Q: What surface of the target does this minibinder cover?

A: It lies across helices, strands and loops of an ABC transporter ATP-binding protein from Bacillota, where nonpolar side chains mingle with charged ones. All the structures and binding outcomes here are computed predictions, with no assay behind them.

Q: The target sequence is: MIEIKNLNYTVGDKKILKNISLHIEEGSMTCIIGPNGCGKTTLLSHISRRIYSQNSVFYKGKPVETIPRSTYAKEVAVMVQQGMGMVGELKAEQVVLMGRYPFKERFADYSAHDYDMVRQSMEMTGSIPLWGREMKQMSGGEKQRILIAKAFTQEPELLLMDEPTNHLDVKYKLALMENLKKFHTHGTVIIVLHDLSLAARYCDHSIVMKNGEICYHGKTSDILTAEKMSEIFEVSFYTATHEGKRFLYC

The starting binder, 69 residues long, is: GPNVQFFLVELEAIIISDLSIEEMRRYYAEFYDYGLKVLPEGKKEEFKKLYKRAKAKLEEYAKEIEKLQ

Predicted complex (target, then binder):
């Protein structure tokens, strides 16, 4: 699905990404974990084409810069908080409907299918009660659920999510992860997570970053260990066992 | 016919689309010309104010993207 070959990225004098190479298989759910400021959002921005790259990021074998933007926009959905203040006067369902923008002609109306996808996506995120409310009137958690619904409404083959569990209480965090598990049976997910328990429970593979580099990449069960996480985050992690399952805590 | 709210939705959708900055600017100009053509005369001042705010948002976004390049 995604291949990255020797990706480097510098802003001014600061190296943000340092010789990144990785592969993400179609149909997998892969988490990206690491200390704040280690390059996770920047890495997603190269995959989403928000940041230009040349001959470094490949989607289904093609350099992403060679794929028409209209084609890429139909297959890849991105959930980030970018532009949230820009849509403050729009109603929740109007923001979710924008996930259908790649499929409509300019100046045309959205189709019945588009509105059906909006309703289904708002049901999946528990955001139906927000229908008719303006974005500026919502909490951060409510806005987050609307942006997640927008990404689902796009019906993508690849879903990129940058810290989608931020601002969500435990009910909505778990609901999101269960919905991603269902989506993952027919699509590919790359997700930035801070919650190691969610990563351990839901993600097939883990990518661990530090200081702009890949430190570990592999099966989540091999990567998310107390020893490795203590090294990466520079705090002590411990293992607890409950009903035969191991959990990390610090 | 379209109203001022229609243009608000379309202009905001362009910013959060996966278009290049050059494409966004082109589409903004096309929507501006279209709005002046199809809106009633009494709505044109409201539309021009909306467009000016939306264009300022686009150019702020463009500056952020240019910093990343």
């Amino acid at each position: 699905m995604i291949e990255i070959k020797n990706l480097n990225y510098t802003v001014g004098d600061k190296k943000i990404l340092k010789n990144i190479s990785l592969h993400i298989e179609e149909g997998s759910m892969t988490c990206i974990i690491g200390p704040n400021g280690c390059g996770k959002t920047t890495l997603l921005s190269h995959i989403s084409r928000r940041i230009y790259s040349q001959n470094s990021v490949f989607y289904k074998g093609k350099p992403v810069e060679t794929i028409p933007r209209s084609t890429y926009a139909k297959e890849v959905a991105v959930m980030v908080q970018q532009g949230m203040g820009m849509v403050g006067e729009l109603k929740a369902e109007q923001v979710v409907l924008m996930g259908r923008y790649p499929f409509k002609e300019r100046f045309a109306d959205y189709s019945a299918h588009d509105y059906d996808m909006v309703r289904q996506s708002m049901e999946m995120t528990g955001s139906i009660p927000l229908w008719g409310r303006e974005m500026k009137q919502m909490s951060g958690g409510e806005k987050q659920r609307i942006l997640i619904a927008k990404a689902f409404t796009q019906e993508p083959e690849l879903l990129l999510m940058d810290e989608p569990t931020n601002h969500l209480d435990v009910k909505y965090k778990l609901a999101l992860m269960e919905n991603l598990k269902k989506f993952h049976t027919h699509g590919t997910v790359i997700i930035v997570l801070h919650d190691l328990s969610l990563a351990a429970r839901y993600c097939d593979h883990s990518i661990v970053m530090k200081n702009g580099e890949i430190c570990y990449h592999g099966k989540t069960s091999d990567i998310l260990t107390a020893e490795k996480m203590s090294e990466i985050f520079e705090v002590s992690f411990y293992t607890a066992t409950h009903e035969g399952k191991r959990f990390l805590y610090c | 016919g379209p109203n001022v709210q229609f243009f608000l939705v379309e202009l905001e959708a362009i910013i959060i689309s996966d278009l290049s900055i050059e494409e966004m600017r082109r589409y903004y100009a096309e929507f501006y010309d279209y709005g002046l053509k199809v809106l009633p005369e009494g709505k044109k001042e409201e539309f021009k104010k909306l467009y000016k705010r939306a264009k300022a948002k686009l150019e702020e976004y463009a500056k952020e993207i240019e910093k990343l390049q």

What happens with Glu10→Leu in the binder's first helix?

A: Glu10 forms a salt bridge with the target's Lys104. Predicted binding is weaker with leucine, so the start remains the running best. No reliable pose emerges, but losing the charge pair is a plausible cause.

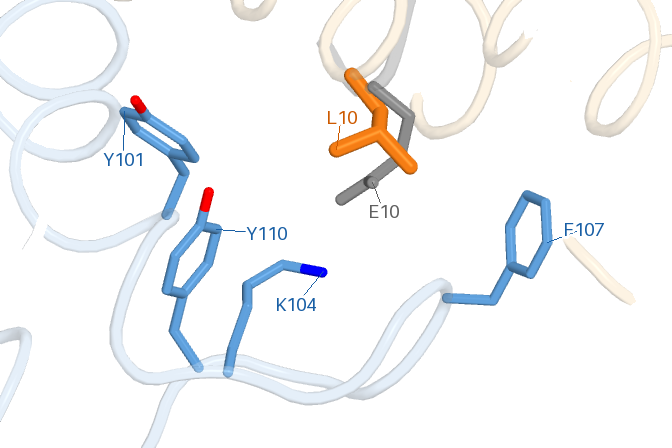
Glu10→Leu is shown with the old side chain in gray, the new one in orange, and target residues Tyr101, Lys104, Phe107 and Tyr110 in blue. Only one of the repeated predictions is pictured each time, with dashes for its possible hydrogen bonds; the text counts only contacts that most of the models share.

Q: And Glu30→Phe, in the second helix?

A: Glu30 pairs with the target's Arg106. This variant ranks far worse and is dropped. Its placement is uncertain, though a bulky, neutral ring probably makes a poor substitute for an acid beside arginine.

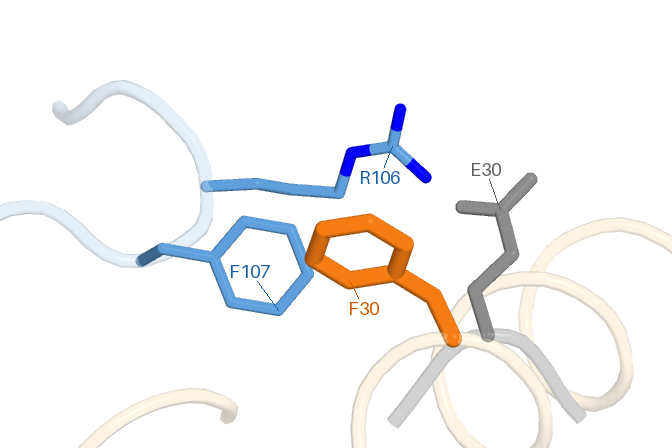
Glu30→Phe is overlaid on the earlier pose, beside target Arg106 and Phe107.

Q: What about Asp18→Gln, in the loop after the first helix?

A: Asp18 holds the target's Arg69 through a salt bridge and a backbone hydrogen bond. Predicted binding is far stronger, making this the running best. Gln18 gives up the salt bridge but keeps the backbone bond, rests against target Ala73, and hydrogen bonds to target Gln154 and the backbone of Val76. The longer amide seems to reach partners that aspartate cannot. Elsewhere, binder Arg53 gains a salt bridge with target Glu89.

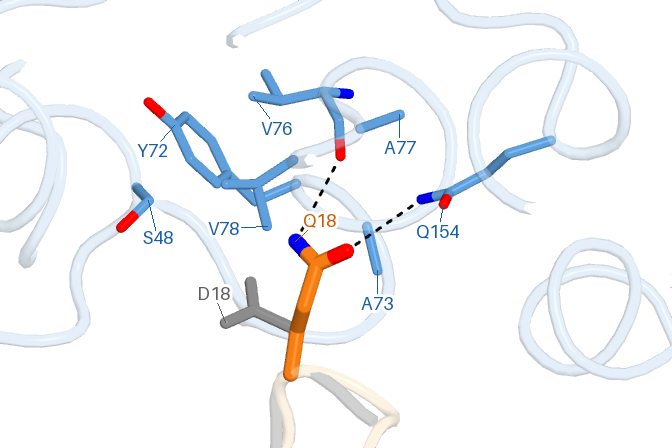
Asp18→Gln appears among target Ala73, Val76, Val78 and Gln154.

Q: How does Gln18→Met compare?

A: Gln18 has those hydrogen bonds to target Val76 and Gln154. The variant ranks about the same, and glutamine stays. Met18 retains the backbone bond to target Arg69 and lies against Tyr72, Ala73 and Val76, while binder Leu8 and Leu50 pick up target Met86. Nonpolar contact may offset the lost hydrogen bonds in this particular design.

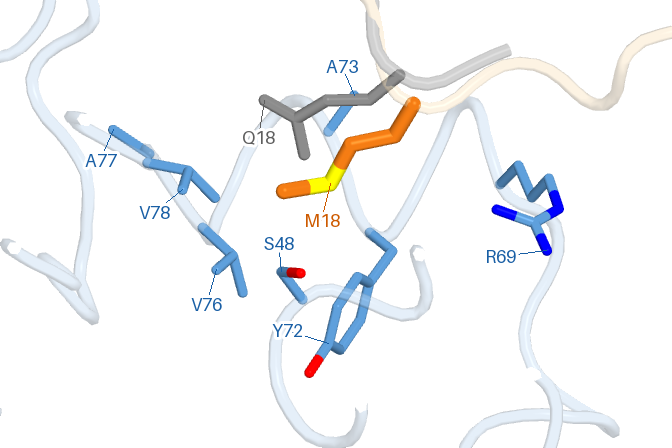
Gln18→Met is drawn with target Arg69, Tyr72, Ala73 and Val76.

Q: What does Glu30→Trp do?

A: It removes the acid paired with target Arg106. Predicted affinity is far lower, so Glu30 is retained. The calculation settles on no dependable pose; as with phenylalanine, lost charge, added bulk or both could be responsible.

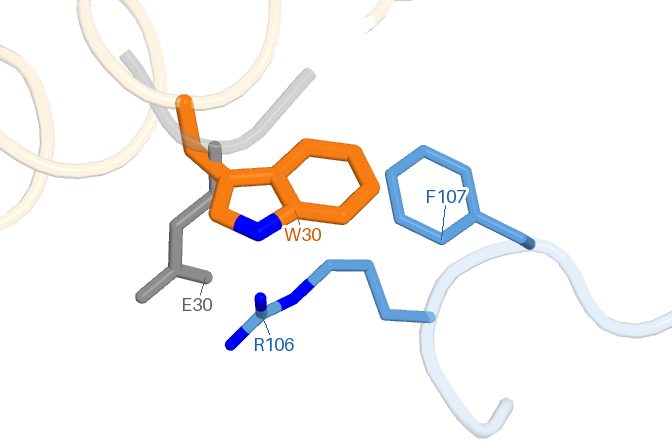
Glu30→Trp is shown with target Arg106 and Phe107.

Q: And Glu10→Gln?

A: Glu10 supplies the salt bridge to target Lys104. The calculation disfavors the edit, and it is set aside. Gln10 only grazes target Tyr110, and binder Ala13 and Arg53 lose their contacts with target Tyr101 and Glu89, respectively. Since glutamine is about the size of glutamate, the charge appears to matter.

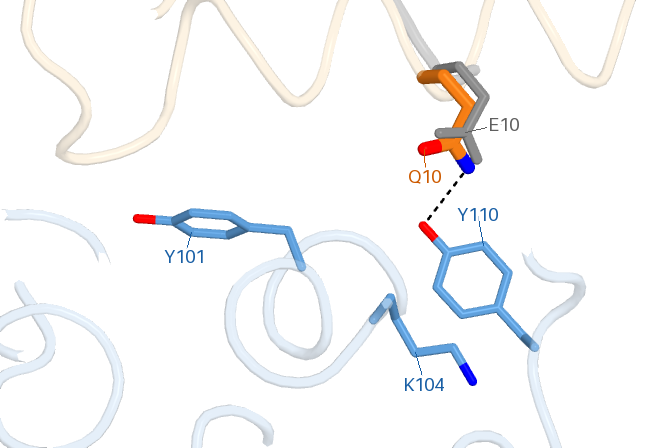
Glu10→Gln appears beside target Tyr101, Lys104 and Tyr110.

Q: Back in the loop, what comes of Leu19→Lys?

A: Leu19 makes only glancing contact with target Arg69. Predicted binding is much weaker, and leucine stays. There is no trustworthy pose to explain this, although a positive charge near that arginine might be repelled.

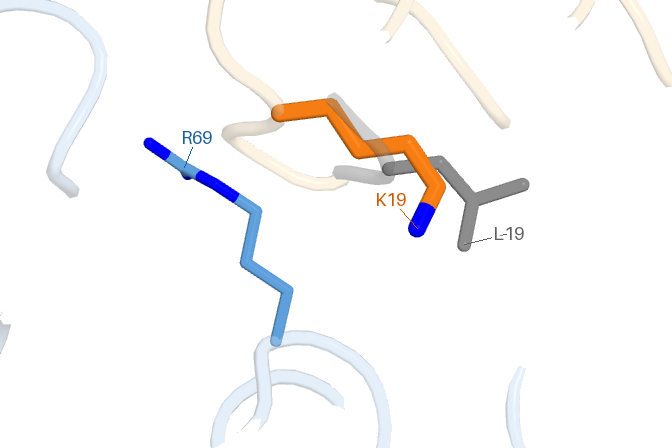
Leu19→Lys is drawn with target Arg69.

Q: How does the round with Glu30→Asp go?

A: Glu30's partner is again target Arg106. The ranking is essentially unchanged, so the running best keeps glutamate. Asp30 makes the same salt bridge. Taken with the aromatic variants, this suggests that the position suits an acid of either length.

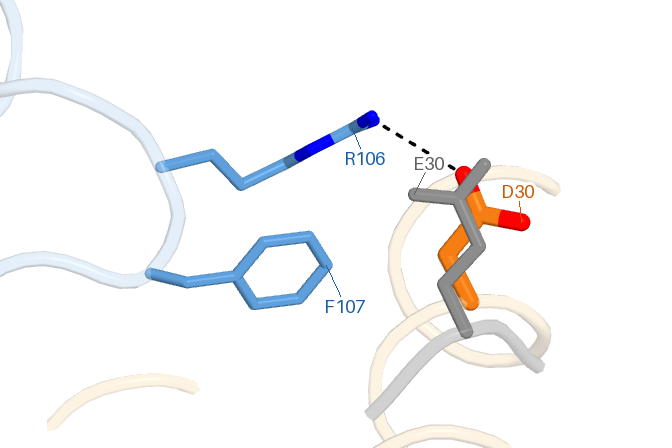
Glu30→Asp sits beside target Arg106 and Phe107.

Q: What about Ser17→Glu?

A: Ser17, in the binder's loop, nestles against target Tyr101. Glutamate ranks far worse and is discarded. It merely brushes target Val78, while binder Gln18 loses its bond to target Val76, and binder Leu8 and Glu12 leave target Leu90. The larger, charged side chain may fit poorly enough to shift the binder.

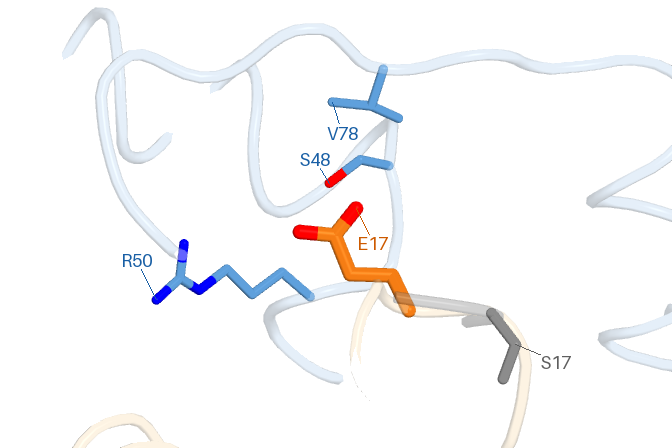
Ser17→Glu is shown near target Ser48, Arg50 and Val78, with the old binder overlaid on the new pose.

Q: In the third helix, what follows from Leu68→Phe?

A: Leu68 lies against target Arg50 and Ile51 and makes a backbone hydrogen bond to target Tyr9. Predicted affinity is lower, so leucine remains. Phe68 keeps only the Ile51 contact, and neighboring binder Gln69 loses its hydrogen bonds to the target backbone. The ring probably unseats this end of the binder.

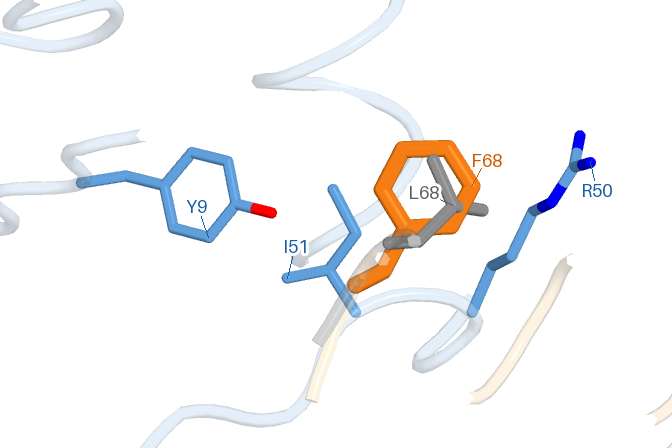
Leu68→Phe appears with target Tyr9, Arg50 and Ile51.

Q: And next door, Gln69→Val?

A: Gln69 hydrogen bonds to the backbone of target Arg50 and Tyr52. This edit is disfavored by the calculation and left behind. Val69 just skims target Tyr9 and Thr10. Its short, nonpolar side chain cannot form those bonds, which likely accounts for the decline.

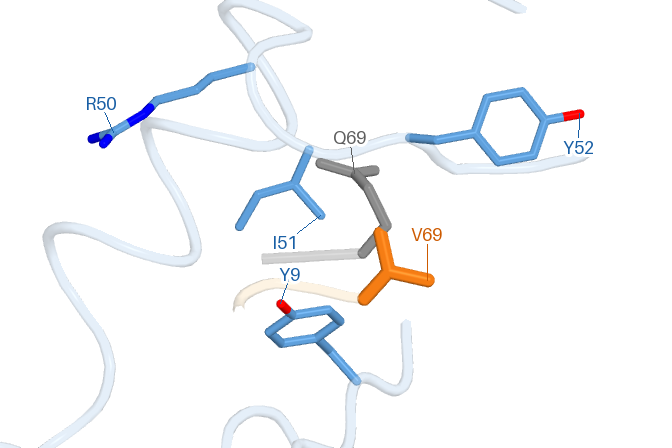
Gln69→Val is drawn with target Tyr9, Arg50, Ile51 and Tyr52.

Q: What does Phe6→Met do in the first helix?

A: Phe6 lightly touches target Phe107. Methionine ranks worse, so phenylalanine stays. Met6 leans on target Tyr110, and other contacts appear, but binder Gln18 loses its bonds to target Val76 and Gln154, and binder Gln69 its bond to target Arg50. Those distant losses may outweigh the gains.

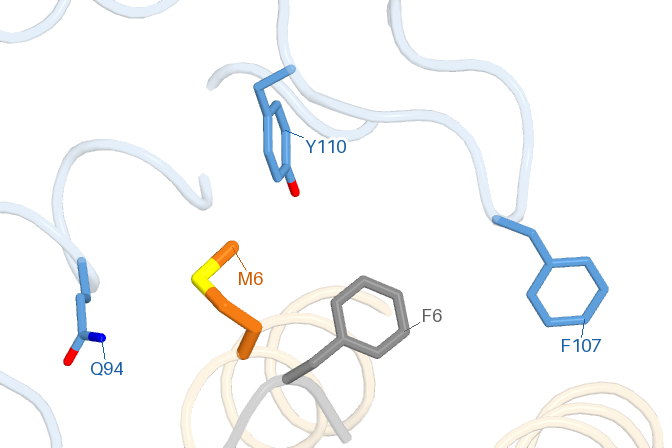
Phe6→Met is shown among target Gln94, Phe107 and Tyr110.

Q: How about Phe31→Ala, in the second helix?

A: Phe31 presses against target Arg106 and Phe107. Predicted binding is stronger, and the edit joins Gln18 in the running best. Ala31 still touches Phe107, while binder Glu10 gains a salt bridge to Arg106 and contact with Phe107. Binder Glu12 also adds a hydrogen bond to the backbone of target Val87. Removing the ring may let the first helix settle closer to the target.

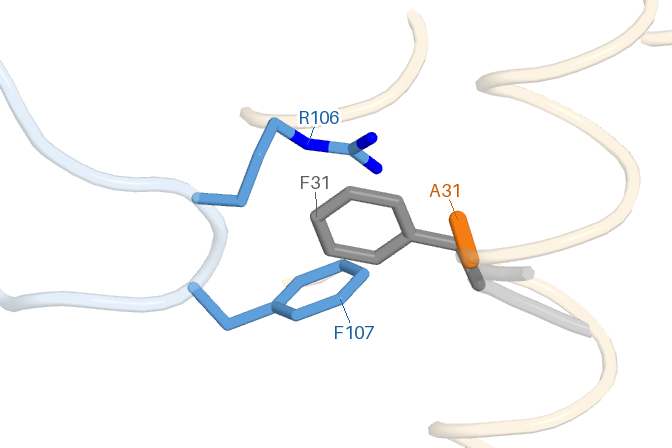
Phe31→Ala appears next to target Arg106 and Phe107.

Q: With Ala31 in place, how does Glu10→Leu fare?

A: Glu10 now pairs with target Lys104 and Arg106, hydrogen bonds to Tyr101 and touches Phe107. The calculation heavily disfavors leucine, and Glu10 stays. Leu10 preserves only the Phe107 contact, and binder Tyr27 loses its backbone bond to Arg106. The penalty plausibly exceeds the earlier one because the acid now has more partners.

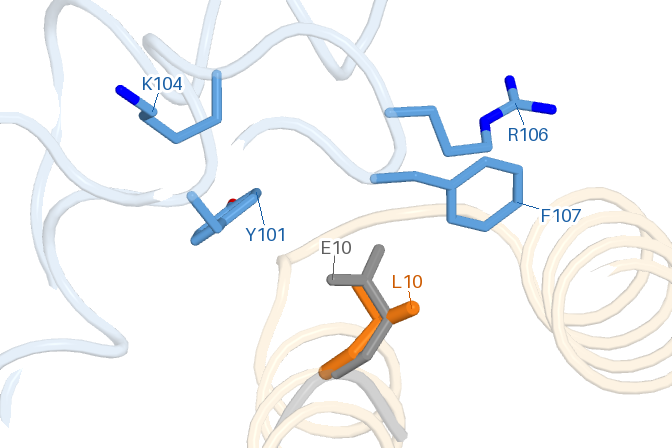
Glu10→Leu is drawn with target Tyr101, Lys104, Arg106 and Phe107.

Q: And Gln18→Met on this running best?

A: Gln18 still engages target Arg69, Ala73, Val76 and Gln154. This time predicted affinity is far lower, so glutamine is kept. Without a reliable pose, contacts cannot explain the difference from the earlier tie. Tolerance for methionine apparently depends on the rest of the binder.

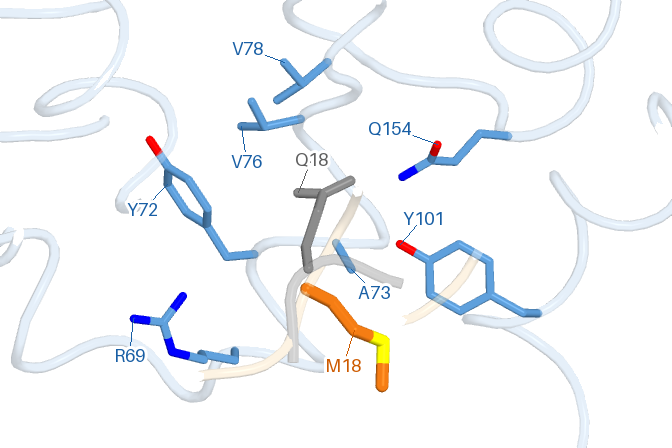
Gln18→Met is shown among target Arg69, Ala73, Val76 and Gln154.

Q: What happens with Arg53→Lys, in the third helix?

A: Arg53 rests on target Met86 and forms a salt bridge with target Glu89. Predicted binding is about level, and arginine remains. Lys53 has no consistent contact with the target, suggesting that those interactions contribute little.

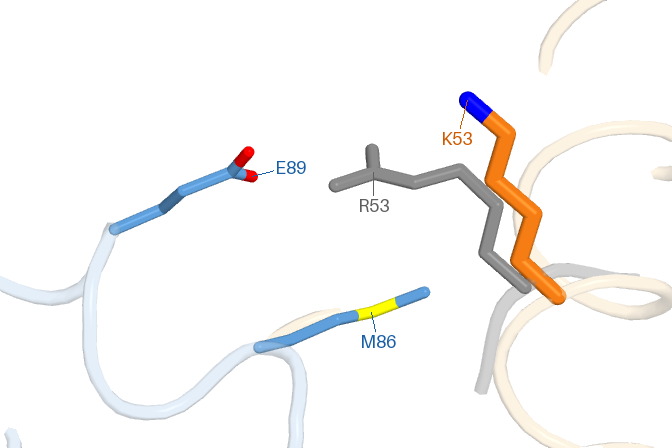
Arg53→Lys appears with target Met86 and Glu89.

Q: And Ile15→Leu, in the first helix?

A: Ile15 has faint contact with target Met84 and Gly85. The two designs rank about equally, so isoleucine stays. Leu15 sits against Gly85, while some contacts elsewhere lapse, including binder Glu12's bond to target Val87. Either nonpolar shape seems acceptable here.

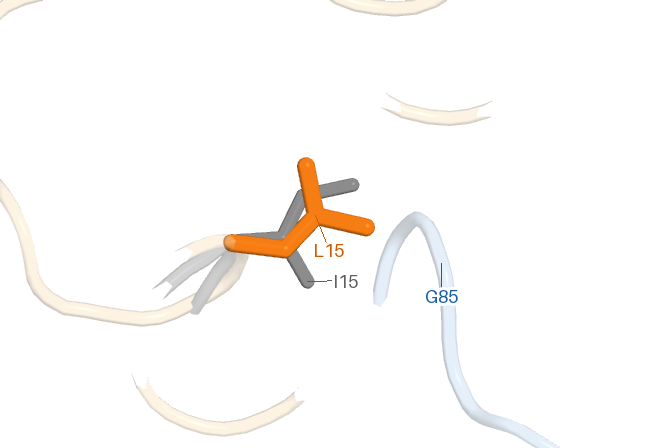
Ile15→Leu is drawn beside target Gly85.

Q: What comes of Glu12→Asn, in the same helix?

A: Glu12 touches target Gly85, Met86, Leu90 and Met98 and hydrogen bonds to the backbone of Met86 and Val87. The calculation favors asparagine, which enters the running best. Asn12 keeps both bonds and lies against Met86, Val87, Leu90 and Met98. A compact, neutral amide probably satisfies that backbone without the cost of placing a charge among nonpolar side chains.

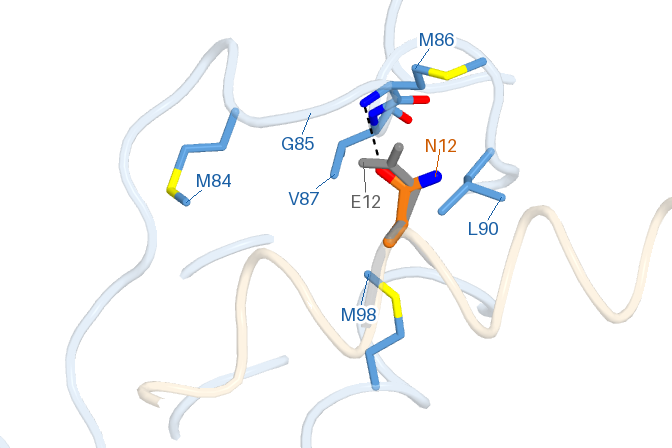
Glu12→Asn is shown among target Met86, Val87, Leu90 and Met98.

Q: Which design ranks best overall?

A: The one carrying Glu12→Asn/Asp18→Gln/Phe31→Ala. It ranks far better than the start, and its interface is predicted with confidence.

Its sequence is: GPNVQFFLVELNAIIISQLSIEEMRRYYAEAYDYGLKVLPEGKKEEFKKLYKRAKAKLEEYAKEIEKLQ

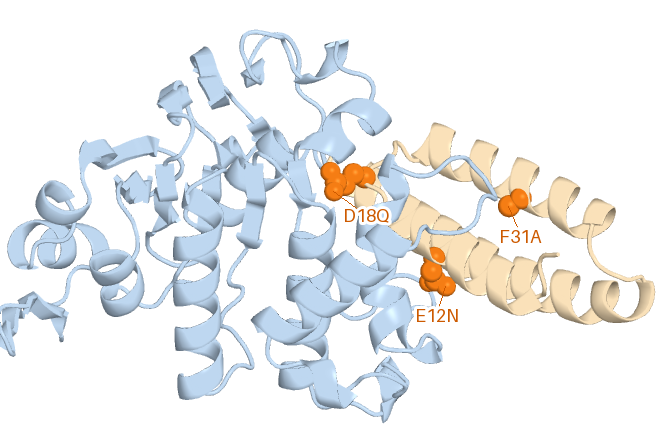
The whole complex shows the target in pale blue and the binder in pale orange, with the side chains changed by Glu12→Asn/Asp18→Gln/Phe31→Ala as orange spheres.

Q: What does this target want from a binder?

A: The predictions favor a nonpolar face on the first helix, with binder Leu8, Ala13 and Ile16 covering the target's patch around Met86, Leu90 and Met98. They also favor amides that reach the target's backbone: binder Asn12 at Met86 and Val87, Gln18 at Val76 and Val78, and Gln69 at Arg50 and Tyr52.

Facing the target loop that carries Lys104, Arg106 and Phe107, the calculation prefers glutamate at binder position 10, either acid at 30 and a small alanine at 31. Binder Phe6, Ser17, Leu19 and Leu68 each outrank the one alternative tried, while positions 15 and 53 tolerate similar side chains.

The predictions argue against removing those acids, placing aromatic rings at binder positions 30 or 68, and introducing glutamate at 17 or lysine at 19. They also disfavor valine at 69 and, once Ala31 is present, methionine at 18, both of which replace a hydrogen-bonding amide with a nonpolar side chain.